# Substitutions in a nanobody against a VRR-NUC domain-containing protein

The starting design is a nanobody that sits with all three CDR loops against a patch of helices, strands and loops on its target, a VRR-NUC domain-containing protein. Structures and binding effects are computed estimates, untested by experiment.

Target: MATKEGRVQKYAKERFEALGGLVRKLSYEGRSGAPDLLVILPRGVIWFVEVKKDENTKPDPHQLREHERFRKRGANVFVVGSFKQVDKLIEHYYI

Starting design: QVQLVESGGGLVQSGDSLRLSCTASGRSIRYWFVGWYRQAPGKRRELVADIQPDGRTKYADSVKGRFTISRDNTKDTVYLQMNSLKPEDTAVYYCNAVDPDTWDEYWGKGTQVTVSS

Modelled complex:
């Protein structure tokens, strides 16, 4: 039985691939706090996506600091904890 | 705890311009999804324009080329420049902000724009 987080991650991967995205798991060598997914979309759009088990699970302070570091440099970082939030990301960004 | 306040609405004539402002207090909306929506009496609320965390913008077809959304992160303010206004643009304009980490959604109370012919 897949975990709640694993189910969200699988759904996210499938939805992002349907947009033409290449999805890869991301980790840092020797450092924590990497977003879970690197997503490369058509026209060179790059998303970093943090996956949580549900909508009420918030990033810890360490993750929030890393998200800010990314965003200060123009990178897209998003958190999703449900199929609904994956759909919201796609809708807000593309539609 | 984010509060959004719209300003800049009013009564204008067809062809005029207005600039709406949406200012956040409580928490910064830097790098959030921020959008302008409008609702005319008896109609559904519709997206007018939004600005993405990375600065990309989107516009409804009906306003493309006439309206421009922009962001001043130093003031936690998002603007909607509305040029060549038409009676069809008459509506209450609402600011919407969405946190990309939590998807918490916030709405302003709206500002009225009325365009007479």

Numbering runs sequentially along each chain, without an antibody scheme. In CDR1, Y31 lies against target R71 and K72, and F33 against target F78 and H92. CDR2 gathers around target Y93, with binder D54 hydrogen bonding to it and to target N76. In CDR3, P100 pairs backbones with target V79, D101 forms a salt bridge with target R71, and W103 rests along the target helix from Q85 to H92.

Each step modifies the template, the best design so far.

## Step 1: D54Y, V98N, D101F, W103H

Together, D54Y, V98N, D101F and W103H hurt predicted binding severely. The variant cannot be placed reliably, so its contacts are unknown. Aromatic rings replace the aspartates that bond to target N76, Y93 and R71, and a smaller ring replaces the tryptophan. Any of these could contribute. The starting design remains the template.

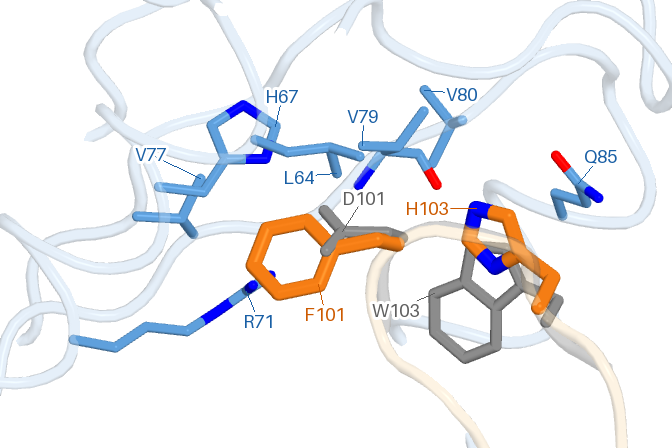
D101F and W103H are overlaid on the earlier pose near target H67, R71, V79 and Q85, with old side chains gray, new ones orange and target residues blue. Dashes in these pictures mark polar contacts in a single prediction; only those that persist from model to model count as bonds in the text.

## Step 2: Y31H

The Y31H variant is predicted to bind more avidly than the template. Tyrosine touches target R71 and K72, whereas histidine keeps only R71. Elsewhere, binder F33 reaches target Y93, and binder Q52 and K58 reach target Y94, although K58 gives up earlier contacts. The smaller ring may let the loops settle more favorably. Y31H is carried forward.

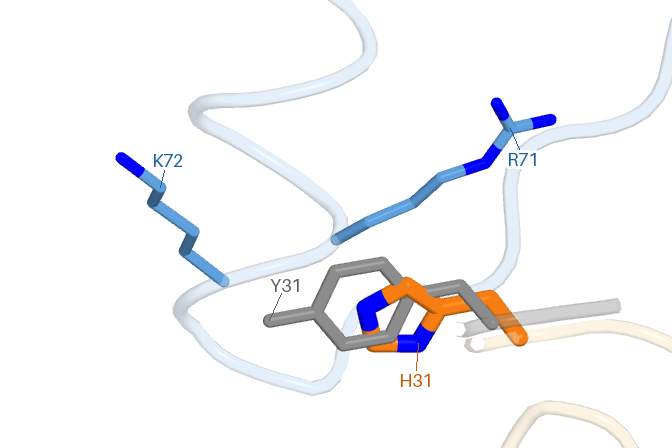
Y31H is shown beside target R71 and K72.

## Step 3: W103Q

W103Q is predicted to leave the nanobody a poorer binder than the template. Glutamine preserves the hydrogen bond to the target V79 backbone and still touches target Q85, but no longer covers K88 and L89. The broad indole ring apparently supplies packing that a hydrogen bond alone cannot replace. W103 stays.

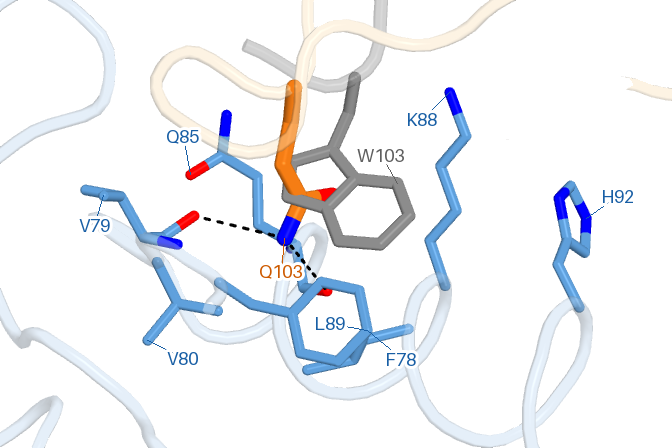
W103Q is shown with target V79, Q85, K88 and L89.

## Step 4: F33I

The F33I variant's modeled grip is far looser than before. Phenylalanine nestles among target F78, H92 and Y93, while isoleucine yields no dependable pose. Both are hydrophobic, which suggests that this aromatic cluster also needs the reach or flat face of a ring. F33 stays.

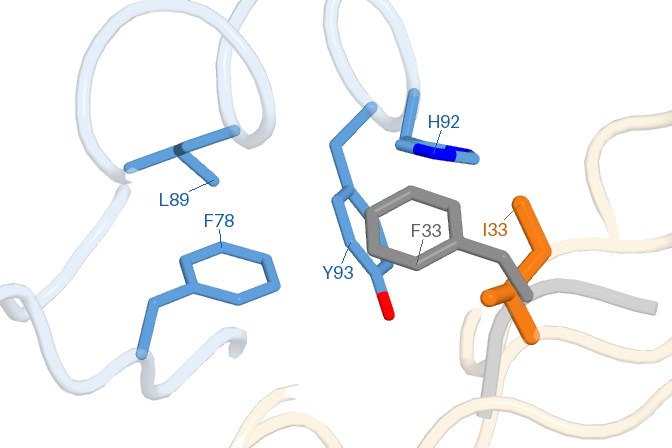
F33I is shown among target F78, L89, H92 and Y93.

## Step 5: P53L, D54P, K58R, V98Y

With P53L, D54P, K58R and V98Y in place, the binder is expected to fall far short of the template. Proline at 54 loses the hydrogen bonds to target N76 and Y93, and moving the proline may reshape CDR2. Binder Y98 gains packing against target K88 and H92, and binder R58 bonds to the target E91 backbone, evidently without compensating. The set is dropped.

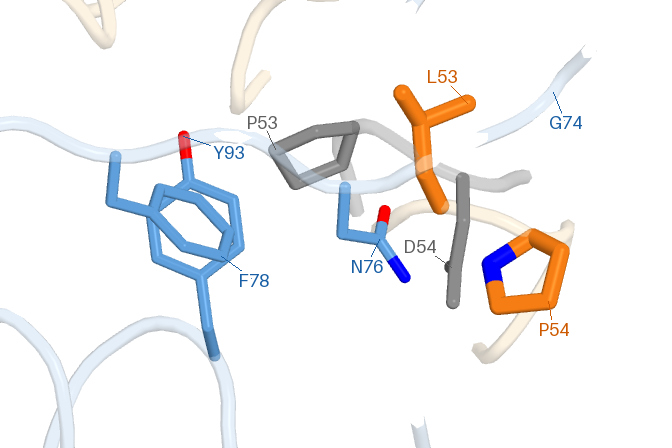
D54P and P53L are shown near target N76, F78 and Y93.

## Step 6: R56I

According to the model, R56I greatly decreases binding. This CDR2 arginine leans on target Y93 despite the nearby positive charge of target R43. Isoleucine removes that repulsion but makes no lasting contact, and binder T102 loses its bond to target Q85. The long side chain's reach may outweigh its unfavorable charge. R56 stays.

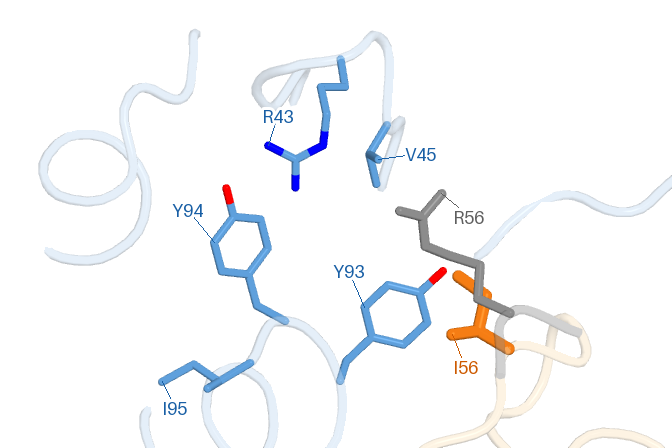
R56I is shown with target R43, V45 and Y93.

## Step 7: S28T, I29T, D50Y, Q52H

Evaluated together, S28T, I29T, D50Y and Q52H help predicted binding. In CDR2, D50 only grazes target Y94, whereas Y50 offers a ring to hydrophobic target I95. Binder H52 stays against target Y93 and bonds to its backbone, where glutamine bonds to that of H92. Binder H31 also gains a bond to the target R71 backbone, and binder P53 meets target F78.

Positions 28 and 29 make no steady contact before or after, so CDR2 is the likelier source of the gain, though no substitution is isolated. All four enter the template.

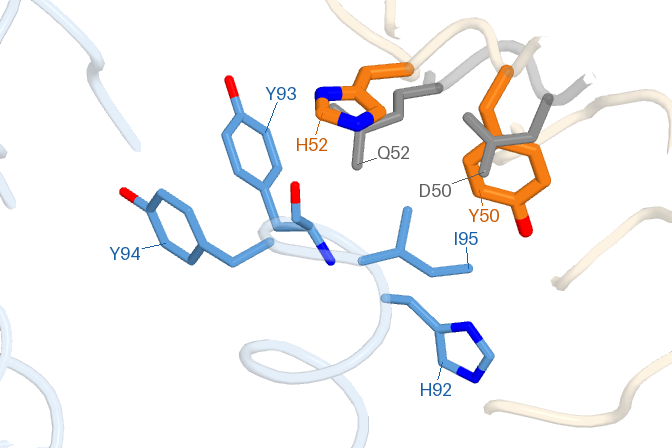
Q52H and D50Y are shown along target H92, Y93, Y94 and I95.

## Step 8: R30N, F33L, D54F, K58L

The variant with R30N, F33L, D54F and K58L is expected to bind far less avidly than the template. Each position gives something up. N30 lacks the salt bridge to target E68, L33 retains only Y93 of the target's aromatic cluster, F54 loses the hydrogen bonds to target N76 and Y93, and L58 releases target I95. These costs cannot be separated, and none of the substitutions is kept.

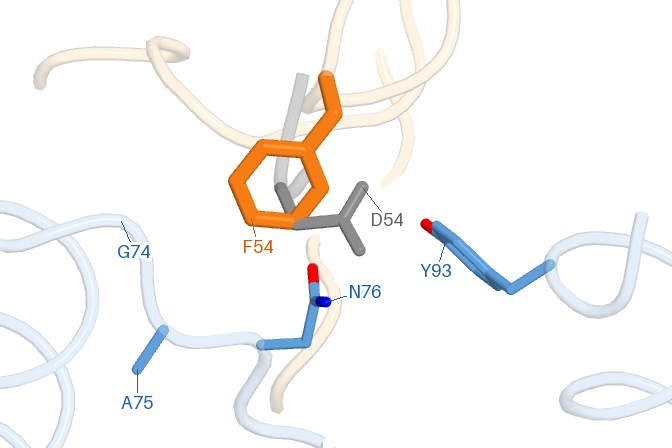
D54F is shown near target G74, N76 and Y93.

## Step 9: P100F

P100F is predicted to make a much poorer binder than the template. Phenylalanine keeps proline's contacts with target F78 and V79 and adds H92, so local contacts do not explain the result. Binder Y50 and P53 lose their packing, hinting that extra bulk or a less rigid CDR3 unsettles CDR2. P100 stays.

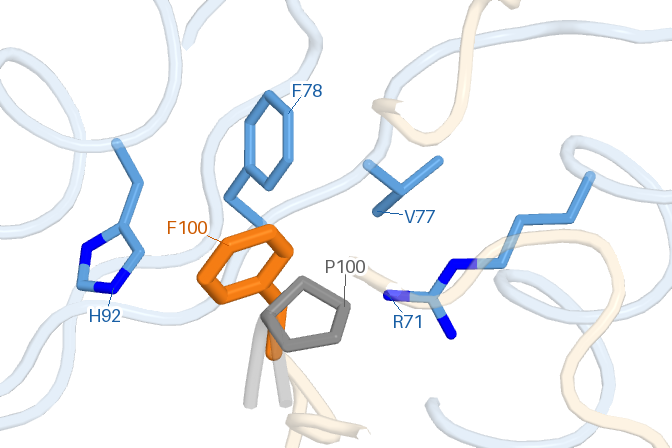
P100F is shown with target R71, V77, F78 and H92.

## Step 10: H31Q, F33T, R56Q, W103V

With H31Q, F33T, R56Q and W103V, the computed grip is far looser than before. No credible bound arrangement emerges. Small branched side chains replace both rings that meet target F78 and H92, plausibly hollowing out the interface, though the changes facing target R71 and V45 may also matter. The template is unchanged.

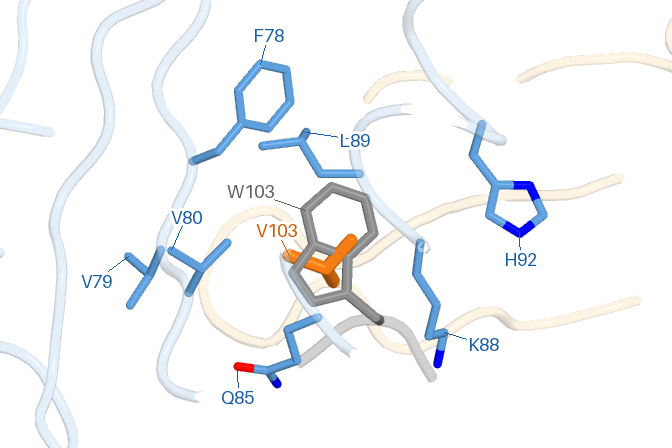
W103V is shown beside target F78, Q85, K88, L89 and H92.

## Step 11: H31Y, Y50D, H52N, R56K

Carrying H31Y, Y50D, H52N and R56K, the binder is expected to underperform the template. N52 reproduces histidine's contacts with target Y93, and K56 moves from target V45 to Y93. The two reversions look more costly: Y31 lacks the bond to the target R71 backbone, and D50 lacks the packing against target I95. The set is dropped.

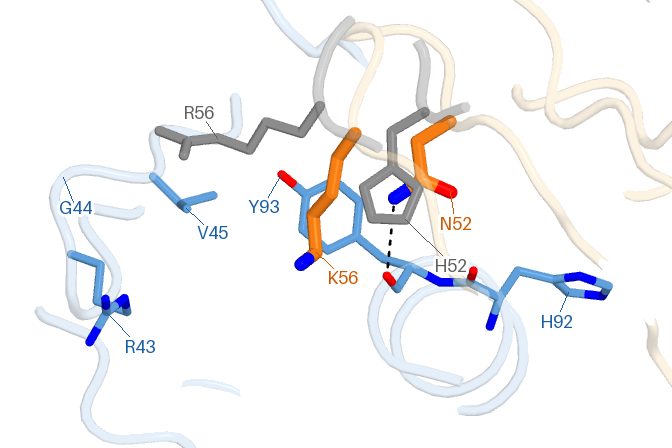
R56K and H52N are shown near target R43, V45, H92 and Y93.

## Step 12: H31Y

In the model, H31Y alone sharply decreases binding. Tyrosine regains target K72 but forfeits the bond to the R71 backbone, and binder R30 loses its salt bridge to target E68. As in step 2, the compact ring seems to fit this helix better. The penalty exceeds that of step 11, suggesting that it depends on the accompanying residues. H31 stays.

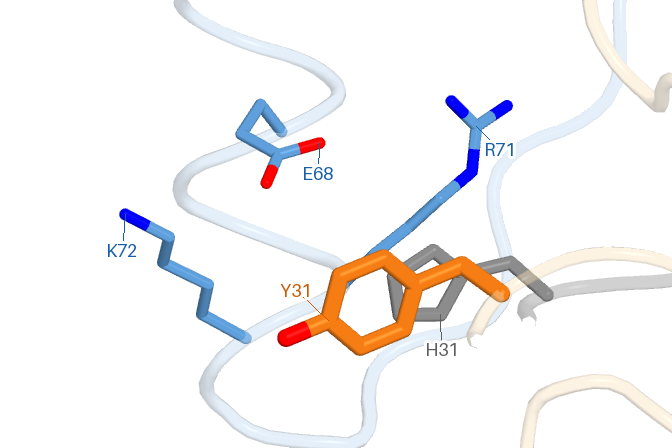
H31Y is shown with target E68, R71 and K72.

## Step 13: D101K

D101K hurts predicted binding badly. Aspartate pairs with target R71 and touches target V79, while the lysine variant has no trustworthy placement. Reversing the charge probably turns attraction to the arginine into repulsion. D101 stays.

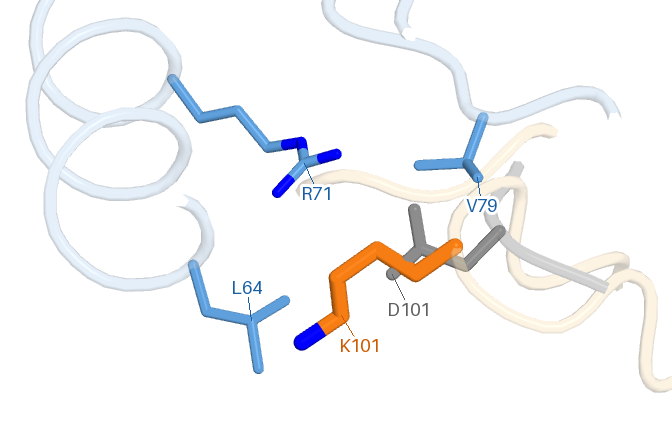
D101K is shown near target L64, R71 and V79.

## Step 14: H31Y, H52L, D54N, E105S

The variant with H31Y, H52L, D54N and E105S is predicted to bind much less avidly than the template. Y31 and L52 still touch target R71 and Y93, respectively, but no longer bond to their backbones. N54, though close to aspartate in shape, merely brushes target G74 and N76. Position 105 has little contact to lose. Since H31Y is damaging alone, the cost of the others is uncertain. None is kept.

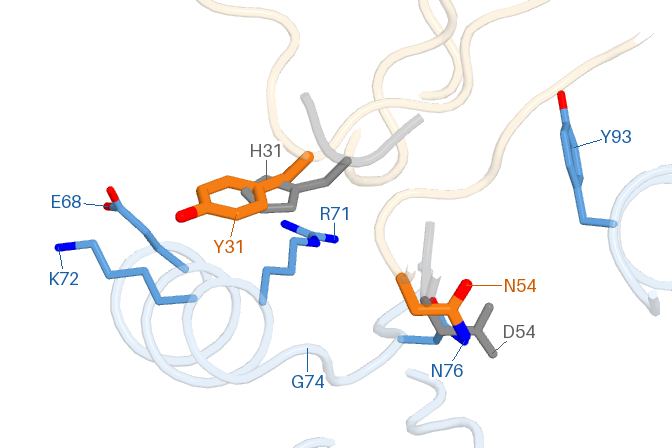
D54N and H31Y are shown with target R71, K72, N76 and Y93.

## Step 15: R30Y, F33N, D101L, E105N

R30Y, F33N, D101L and E105N are predicted to leave a far poorer binder than the template. The pose is too uncertain to read new contacts. The set removes the charged partners of target E68 and R71 along with the ring in the aromatic cluster, consistent with the losses in steps 4 and 13. The template stands.

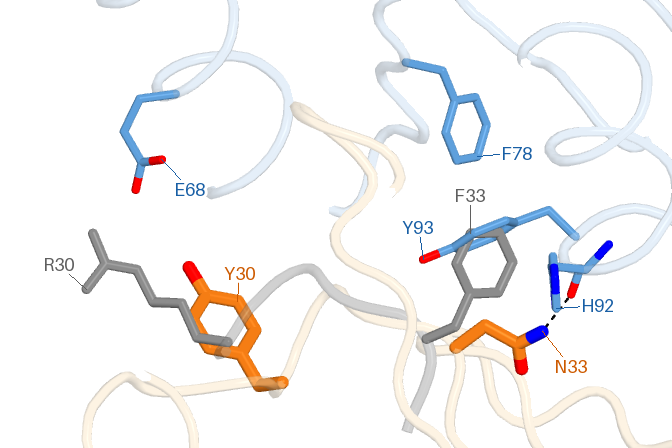
F33N and R30Y are shown with target E68, F78, H92 and Y93.

## Step 16: P100L

The P100L variant's modeled hold is much looser than the template's. Leucine still touches target F78, but the backbone bond to target V79 disappears and the nanobody shifts, separating binder F33 from target F78. Together with step 9, this suggests that proline's compact, constrained shape positions the loop. P100 stays.

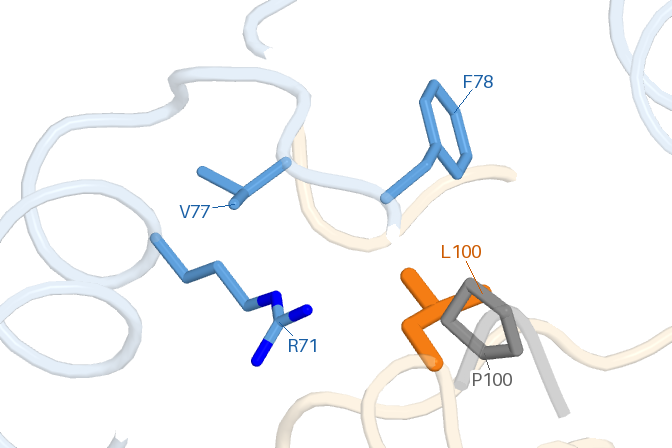
P100L is shown beside target R71, V77 and F78.

## Step 17: D54Y, P100L, D101W, W103T

With D54Y, P100L, D101W and W103T in place, the binder is expected to trail the template by a wide margin. The model finds no convincing way to seat it. The template's contacts with target N76, V79, R71 and the Q85 to H92 helix all involve these positions, so several anchors probably fail together. The set is dropped.

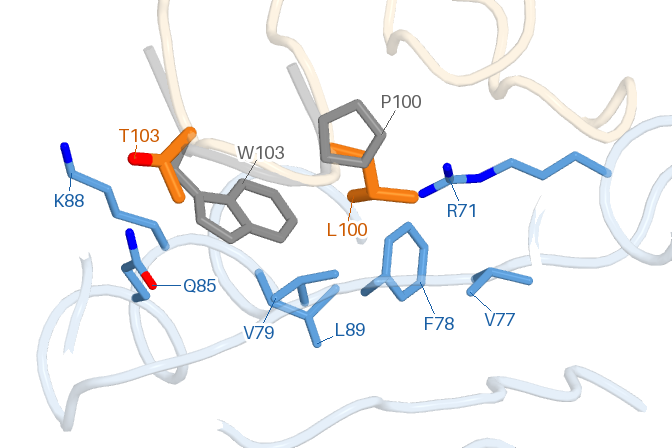
W103T and P100L are overlaid on the earlier pose near target F78, V79, Q85 and L89.

## Step 18: F33T

According to the model, F33T strongly decreases binding. Threonine makes new hydrogen bonds to target H92 and Y93 but loses the ring's packing against F78 and H92. Binder H31, Y50 and H52 also lose contacts. Polar bonds seem a poor exchange for filling the aromatic cluster. F33 stays.

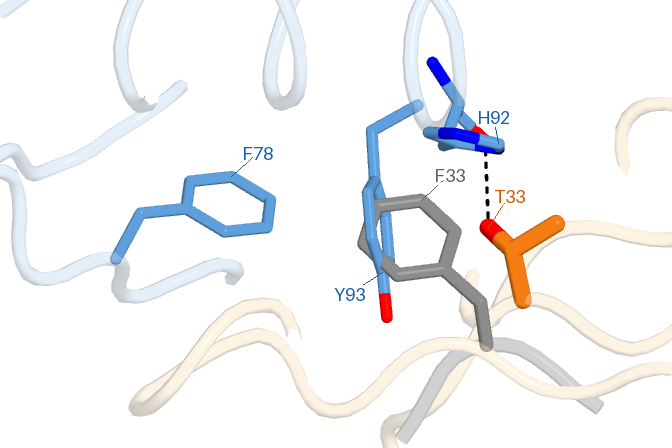
F33T is shown among target F78, H92 and Y93.

## The resulting design

The best design is that of step 7, carrying S28T, I29T, Y31H, D50Y and Q52H. It is predicted to bind far better than the starting design, and its interface is modeled with confidence.

Final design: QVQLVESGGGLVQSGDSLRLSCTASGRTTRHWFVGWYRQAPGKRRELVAYIHPDGRTKYADSVKGRFTISRDNTKDTVYLQMNSLKPEDTAVYYCNAVDPDTWDEYWGKGTQVTVSS

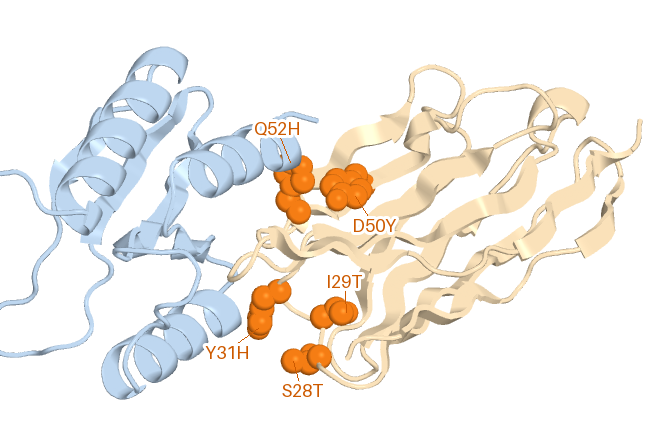
The whole final complex is shown with the target pale blue, the binder pale orange and side chains that differ from the start as orange spheres.

## What this target wants

The predictions favor large aromatic rings at the center of the interface: F33 among target F78, H92 and Y93, and W103 along the neighboring helix. They also favor proline at 100, paired with the target V79 backbone, and a negative charge at 101 opposite target R71. Single substitutions support each choice, as they do histidine over tyrosine at 31 and arginine over isoleucine at 56.

Evidence at the rim comes from grouped substitutions and is less certain. It points to aspartate at 54 for hydrogen bonds to target N76 and Y93, tyrosine at 50 against target I95, a hydrogen-bonding side chain at 52, and R30 opposite target E68.

The models argue against shrinking the central rings, enlarging position 100, placing a positive charge at 101, or trading CDR2's hydrogen bonds for hydrophobic bulk. They favor adjusting the rim while leaving the central anchors in place.